Client: A tryptophan stands out in this site, among leucines and charged side chains. The target is a bacterial HEPN domain-containing protein, with this sequence: MMITSHRDKIARLNSLRARLDPLEDFELWFWSTMTAGTNAVNAALHHAGLTKEESAFPSQPGVYSVATGDSGNAFRSELRALGDVLHVGRPPVPGTIPPDIAEMMTVMEIIEHYRDPCTRGDMAIDRQTVSACDKAYLRCAALLETRLGGARA

The starting design is an 80-residue minibinder: QRLLSPEQLARKLARAVEEEAALRPEEVVGLADDMVEVAMEWADEFDEDEKRRMGREILKEARKLPGVDAEGLYRRFMAR

Co-folded model of the target and the binder:
């Protein structure tokens, strides 16, 4: 996805997040927050040249179905050109990850840590959980804006 | 222990999109696209029946949004 498309999605997802009660609507708030953060990591990776801005939408981030012959009925999954990745840098991104992007991935891992315990497990949803996820996301978003707010070369 | 059914999650997401689109009607196509992207993150936790139920509800709600290609969004969601 293009960096500008990622930023447009982040802006709209921030507006959607602002309409939600994070305690009453936690599942929706949480996944909207996760999605916004994933767009931020991808925009930063594209800006650093570690992944590609692509207009095409692959079926899965960083993985393409490749035809194995002329029939078009046989396919294999192949890591081709890394476009968009999942919110924790999956599949693995080649090259050295800049420190700001490494921090973005680390704070997104904090949010990911709450997914299964809070959405499928016994962990209570409370203001501390919401605050931890929101703080991690806001740090991720701030790191993106710092990266993009510098002169783009 | 999921608190809401796939249909209830889809309806809550669609309501949030509808309310934001009422304030910014020019953003409705982008907001509907964002709705599907958020729903695709949920679908990773669903079995096939839950996914089909959410997809059908997304299609139903997206058809209410002016200028939205609801069938295209449904195909994108189900292809994940």

How do they meet?

Consultant: Every structure and binding outcome here is computed rather than measured. The binder's first two helices cover target L16, L28 and W31, while its acidic side chains pair with target K9, R12 and R19. Each design is compared with the baseline, the best binder up to that point.

Client: What is the expected binding outcome of V38Y?

Consultant: Probably diminished binding. Binder V38, in helix 2, rests against target W31 and T35. With tyrosine there is no reliable placement of the binder, so I can only infer that the ring is too large for that space. Valine stays.

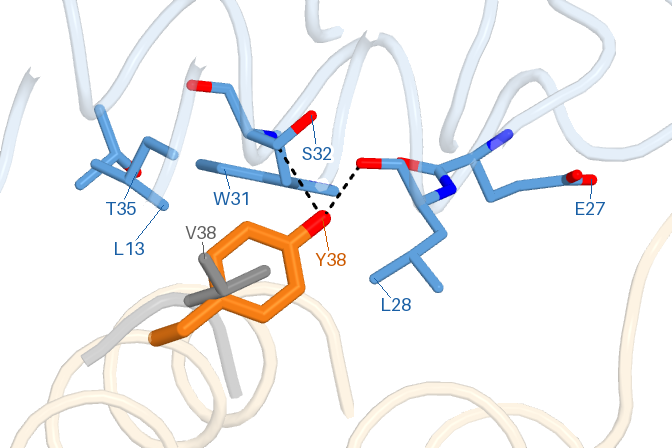
V38Y near target W31, S32 and T35, with the old side chain gray, the new one orange and target residues blue. Dashes in these pictures mark polar contacts in a single prediction; only those that persist from model to model count as bonds in the text.

Client: Does E27L push the binder's affinity up or down?

Consultant: Up, and by a lot, in the prediction. Binder E27 in helix 2 forms a salt bridge with target R12; leucine lies against that arginine instead. Elsewhere, binder E41 gains a hydrogen bond to target H87. Arginine has a hydrocarbon stretch that can suit a nonpolar neighbor, and binder D34 already pairs with its charge, so the glutamate may be redundant. This design becomes the baseline.

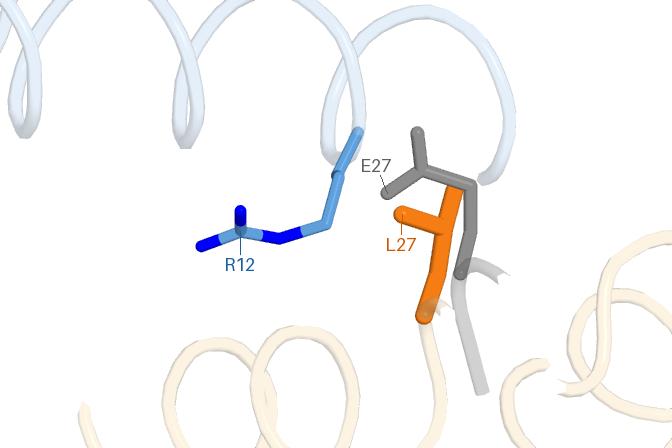
E27L beside target R12.

Client: Any binding penalty from E37R?

Consultant: Yes, a large predicted penalty. Binder E37, also in helix 2, bridges to target K9, touches target T35 and hydrogen-bonds to target N39. The arginine variant has no dependable pose. Reversing the charge probably replaces attraction to the lysine with repulsion, and the baseline keeps its glutamate.

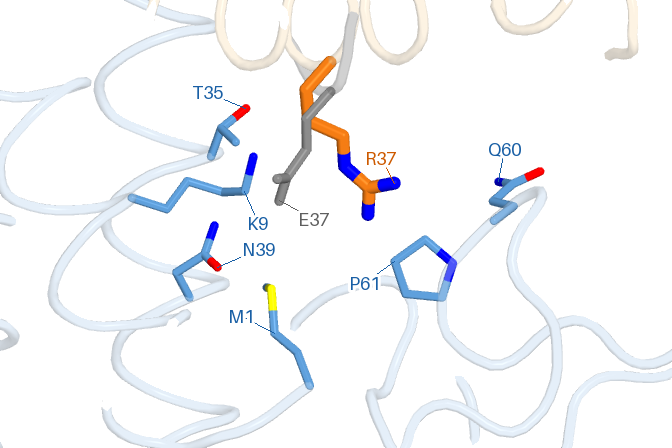
E37R with target residues including K9, T35 and N39.

Client: Would you expect L13I+E19H to loosen this binder's hold?

Consultant: Yes, the modelled hold loosens. In helix 1, binder L13 sits against target L28, and binder E19 forms a salt bridge with target R19. Their replacements only graze those partners. Binder D34 and M35 gain packing against target K9 and L16 respectively, while binder E37 loses its packing against that lysine. Either mutation could be responsible, and neither is kept.

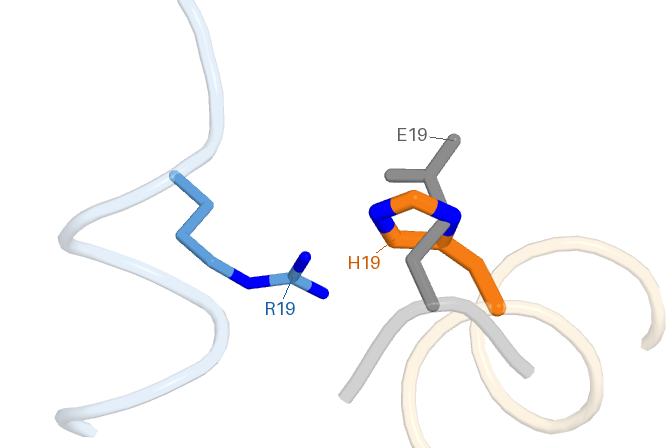
E19H beside target R19.

Client: Does K12I+D34W weaken or strengthen binding?

Consultant: It weakens predicted binding sharply. Binder K12 in helix 1 pairs with target D25, while binder D34 in helix 2 bridges to both target K9 and R12. Neither replacement can make a salt bridge, and the complex has no trustworthy arrangement. This pair alone cannot apportion the blame. Both are dropped.

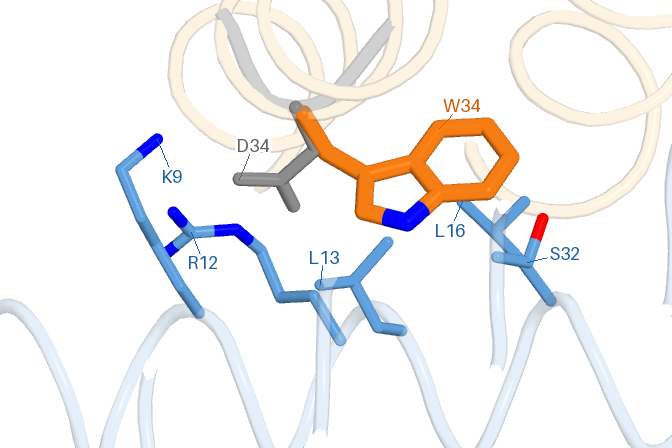
D34W laid onto the earlier design's pose, near target K9, R12, L13 and L16.

Client: Predict the direction in which L9Q+A39L shifts affinity.

Consultant: Upward; affinity likely rises. Binder L9 in helix 1 leans on target E27, whereas glutamine lies against target L28. Binder A39 in helix 2 has no lasting contact, and leucine just reaches that same L28. Binder K12 also gains packing against target D25 and L28, and binder A16 against target R19. A polar residue may suit the acidic neighborhood better, or the helices may settle more snugly, but the credit cannot be divided. Both mutations join the baseline.

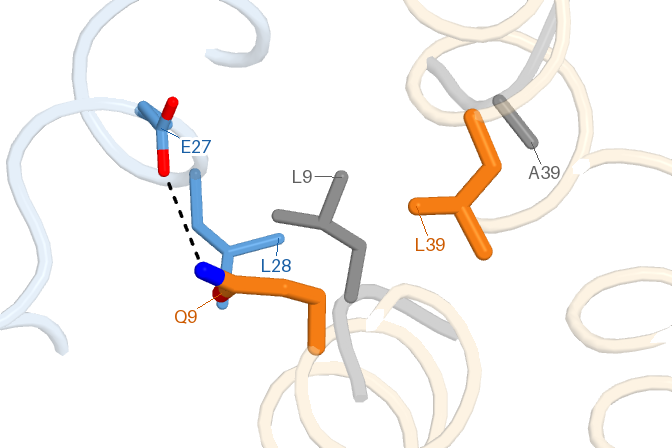
L9Q+A39L with target E27 and L28.

Client: What binding outcome do you expect from G30E+A79G?

Consultant: Probably unchanged binding. Binder G30 in helix 2 only brushes target R12, and glutamate makes fuller contact. Binder position 79, in a loop, has no stable contact either way. Meanwhile, binder L27 loses its packing with target R12, binder D34 its packing with target L13, and binder E45 a hydrogen bond to target T119. Gains and losses may cancel, and the baseline stands.

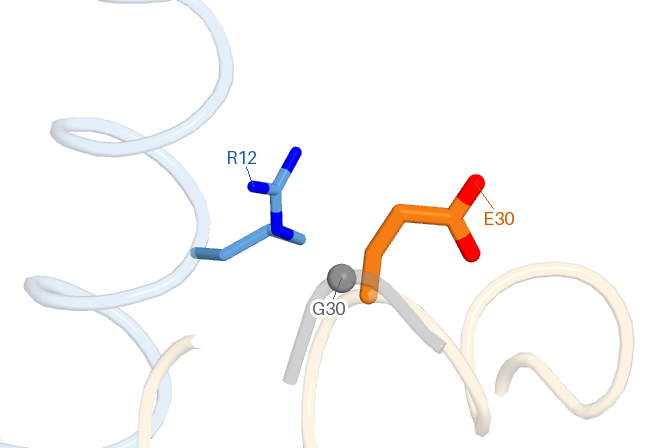
G30E beside target R12.

Client: I'd welcome your opinion on whether D34W alone pushes affinity up or down.

Consultant: Down, steeply, by prediction. Binder D34 sets a compact negative charge between target K9 and R12 and touches target L13. Tryptophan removes the charge and adds bulk, and no convincing pose emerges. This mutation is therefore damaging even without K12I, whose own effect remains unknown. Aspartate stays.

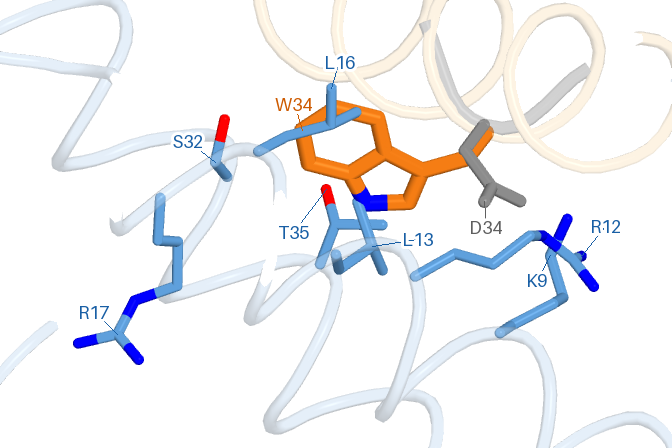
D34W overlaid on the earlier design's pose, with target residues including K9, R12, L13 and T35.

Client: Any binding penalty from D34E?

Consultant: Yes, a computed penalty. Glutamate preserves the salt bridges to target K9 and R12, and binder L13 gains contact with target L20. However, binder L27 comes away from target R12, and binder E37 loses its contacts with target T35 and N39. The extra methylene may disturb its neighbors, which suggests that length matters here along with charge. The mutation is not kept.

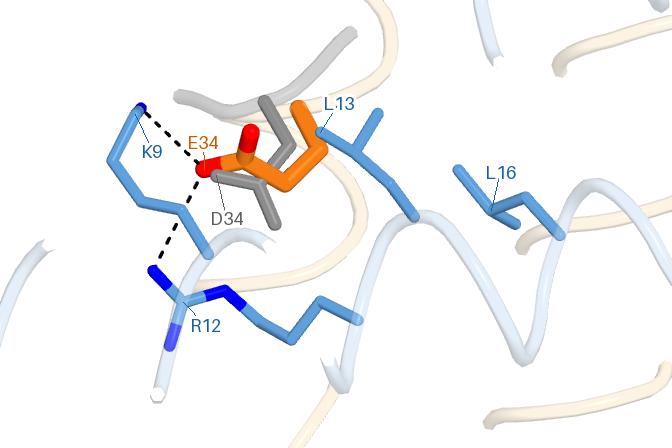
D34E among target K9, R12, L13 and L16.

Client: Would you expect W42V to loosen the hold on the target?

Consultant: No, it is predicted to tighten it. Binder W42 in helix 2 lies against target E27, L28 and W31; valine keeps the first and last. Binder L13 gains target L20, and binder E20 a hydrogen bond to target S15, although binder D33, E37 and V38 lose contacts with target K9, N39 and T35 respectively. Perhaps the smaller side chain lets helix 1 seat better. W42V enters the baseline.

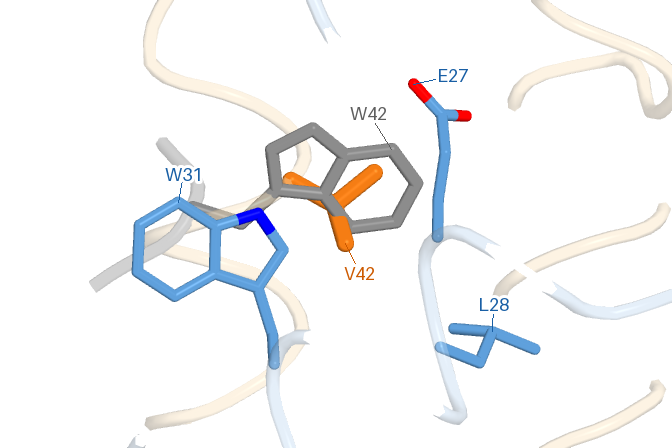
W42V with target E27, L28 and W31.

Client: On that baseline, does D34W weaken or strengthen binding?

Consultant: It greatly weakens modelled binding. Binder D34 still bridges target K9 and R12 in the baseline, and tryptophan again leaves the binder's placement uncertain. Removing bulk at binder position 42 apparently does nothing to accommodate it here, so aspartate remains.

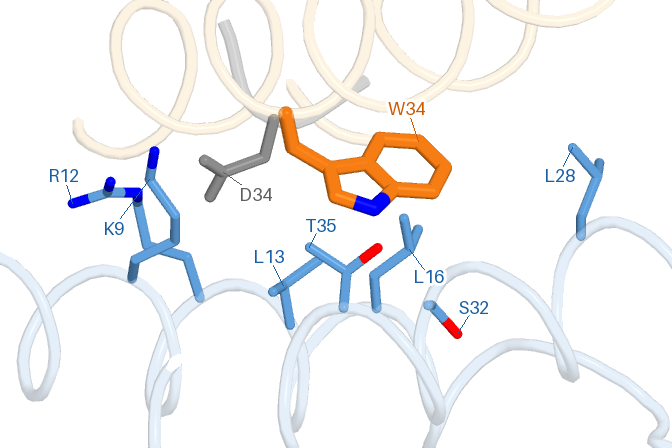
D34W amid target residues including K9, R12, L13 and L28.

Client: In which direction does E19D shift affinity?

Consultant: Neither; affinity is likely unchanged. Binder E19 touches target R19 and forms a salt bridge with it, while the shorter aspartate keeps only the touch. That bridge seems dispensable, perhaps because binder E20 pairs with the same arginine. Its loss alone is thus an unlikely explanation for L13I+E19H. The baseline retains glutamate.

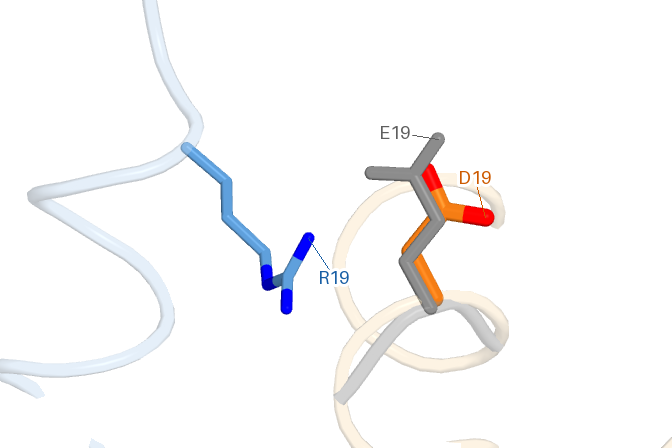
E19D beside target R19.

Client: What is the expected outcome of Q1H+V42I?

Consultant: Probably no change in binding. Binder Q1, in the opening loop, hydrogen-bonds to the backbone of target G121 and I125, whereas histidine merely grazes target D122. Binder I42 adds target L28 to valine's contacts, while binder Q9 loses its packing there. Position 42 appears to accept either branched side chain, though the two mutations could offset each other. Neither is carried forward.

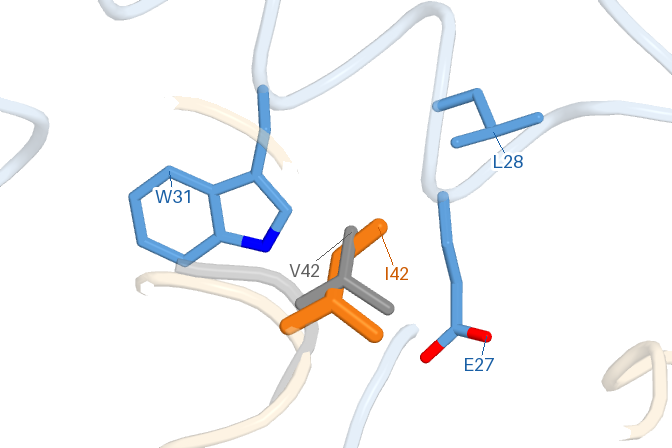
V42I with target E27, L28 and W31.

Client: Does K12Y+E20Y move affinity up or down?

Consultant: Far down, as computed. Binder K12 bridges to target E24 and D25 and rests on target L28. Further along helix 1, binder E20 bridges to target R19 and hydrogen-bonds to target S15. With two tyrosines, no credible pose appears. Lost charge pairing and added bulk are both plausible causes, but neither position is isolated. The baseline holds.

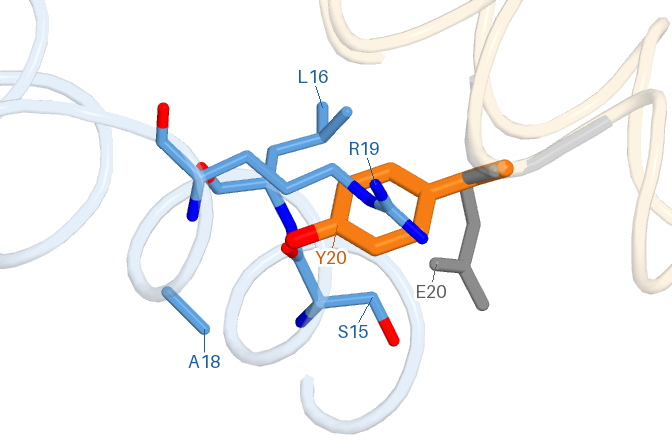
E20Y laid onto the earlier design's pose, with target S15, L16, A18 and R19.

Client: Is there a binding penalty from E45M?

Consultant: None predicted, and no bonus either. Binder E45, in the loop after helix 2, forms a salt bridge with target R120. Methionine lies against target E27 and T119 instead. Binder Q9 loses its hydrogen bond to target E27, and binder L27 its packing with target R12. The new packing may compensate for these losses. Glutamate is retained.

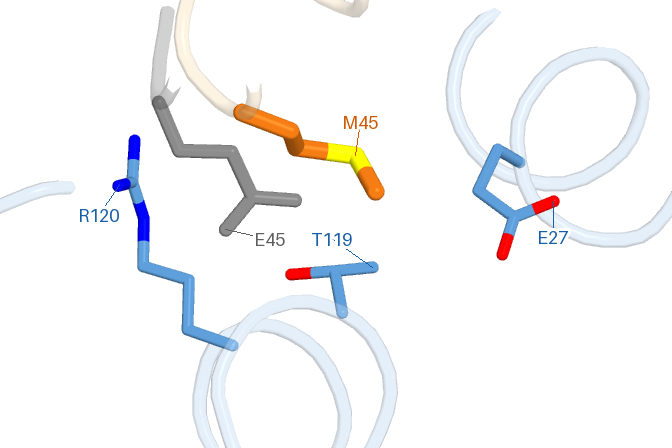
E45M with target E27, T119 and R120.

Client: Would you expect Q1L to loosen the binder's hold?

Consultant: No, the expected hold is unchanged. Binder Q1's hydrogen bonds to target G121 and I125 disappear, and leucine finds no lasting partner. Chain ends are often mobile, which may explain why those bonds count for little. The mutation is left out.

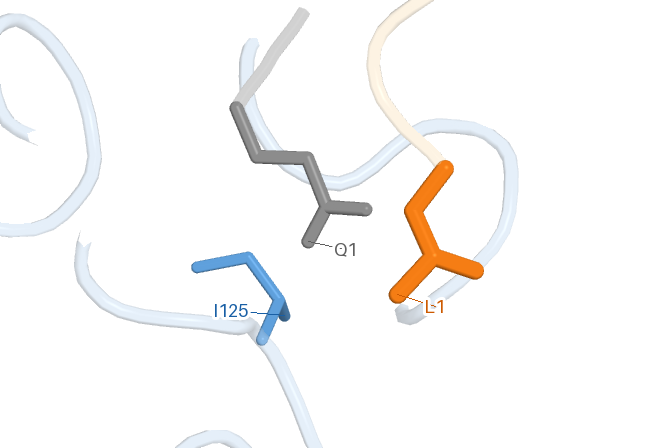
Q1L near target I125, with the old binder laid onto the new pose.

Client: Which design comes out best overall?

Consultant: The one carrying L9Q+E27L+A39L+W42V. It is predicted to bind far better than the start, and its interface is modelled with confidence. Its sequence is: QRLLSPEQQARKLARAVEEEAALRPELVVGLADDMVEVLMEVADEFDEDEKRRMGREILKEARKLPGVDAEGLYRRFMAR

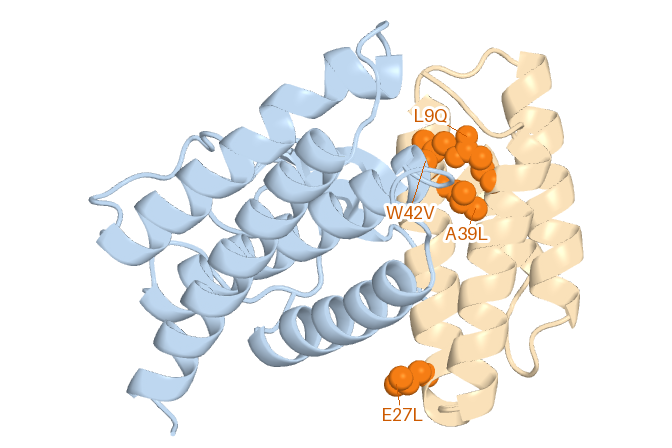
The whole final complex, with the target pale blue, the binder pale orange and side chains that differ from the start as orange spheres.

Client: So what does this target want from a binder?

Consultant: The predictions favor acidic side chains facing target K9 and R12: aspartate at binder position 34, where even glutamate falls short, and glutamate at 37. They prefer leucine at binder 27, although its contact with target R12 can lapse without a net cost, so that packing may not fully explain the gain. Beside target W31, they favor compact nonpolar residues, with valine at binder 38 and 42.

Evidence from paired mutations is less specific. It supports binder Q9 with L39 near target L28, and keeping binder L13 against that leucine. It also supports keeping binder K12 opposite target E24 and D25, and binder E20 opposite target S15 and R19. Binder positions 1 and 45 look more tolerant, and 19 accepts a shorter acid.

The predictions argue against a positive charge at binder 37, large aromatic rings at 34, 38 or 42, and tyrosines at 12 and 20 together.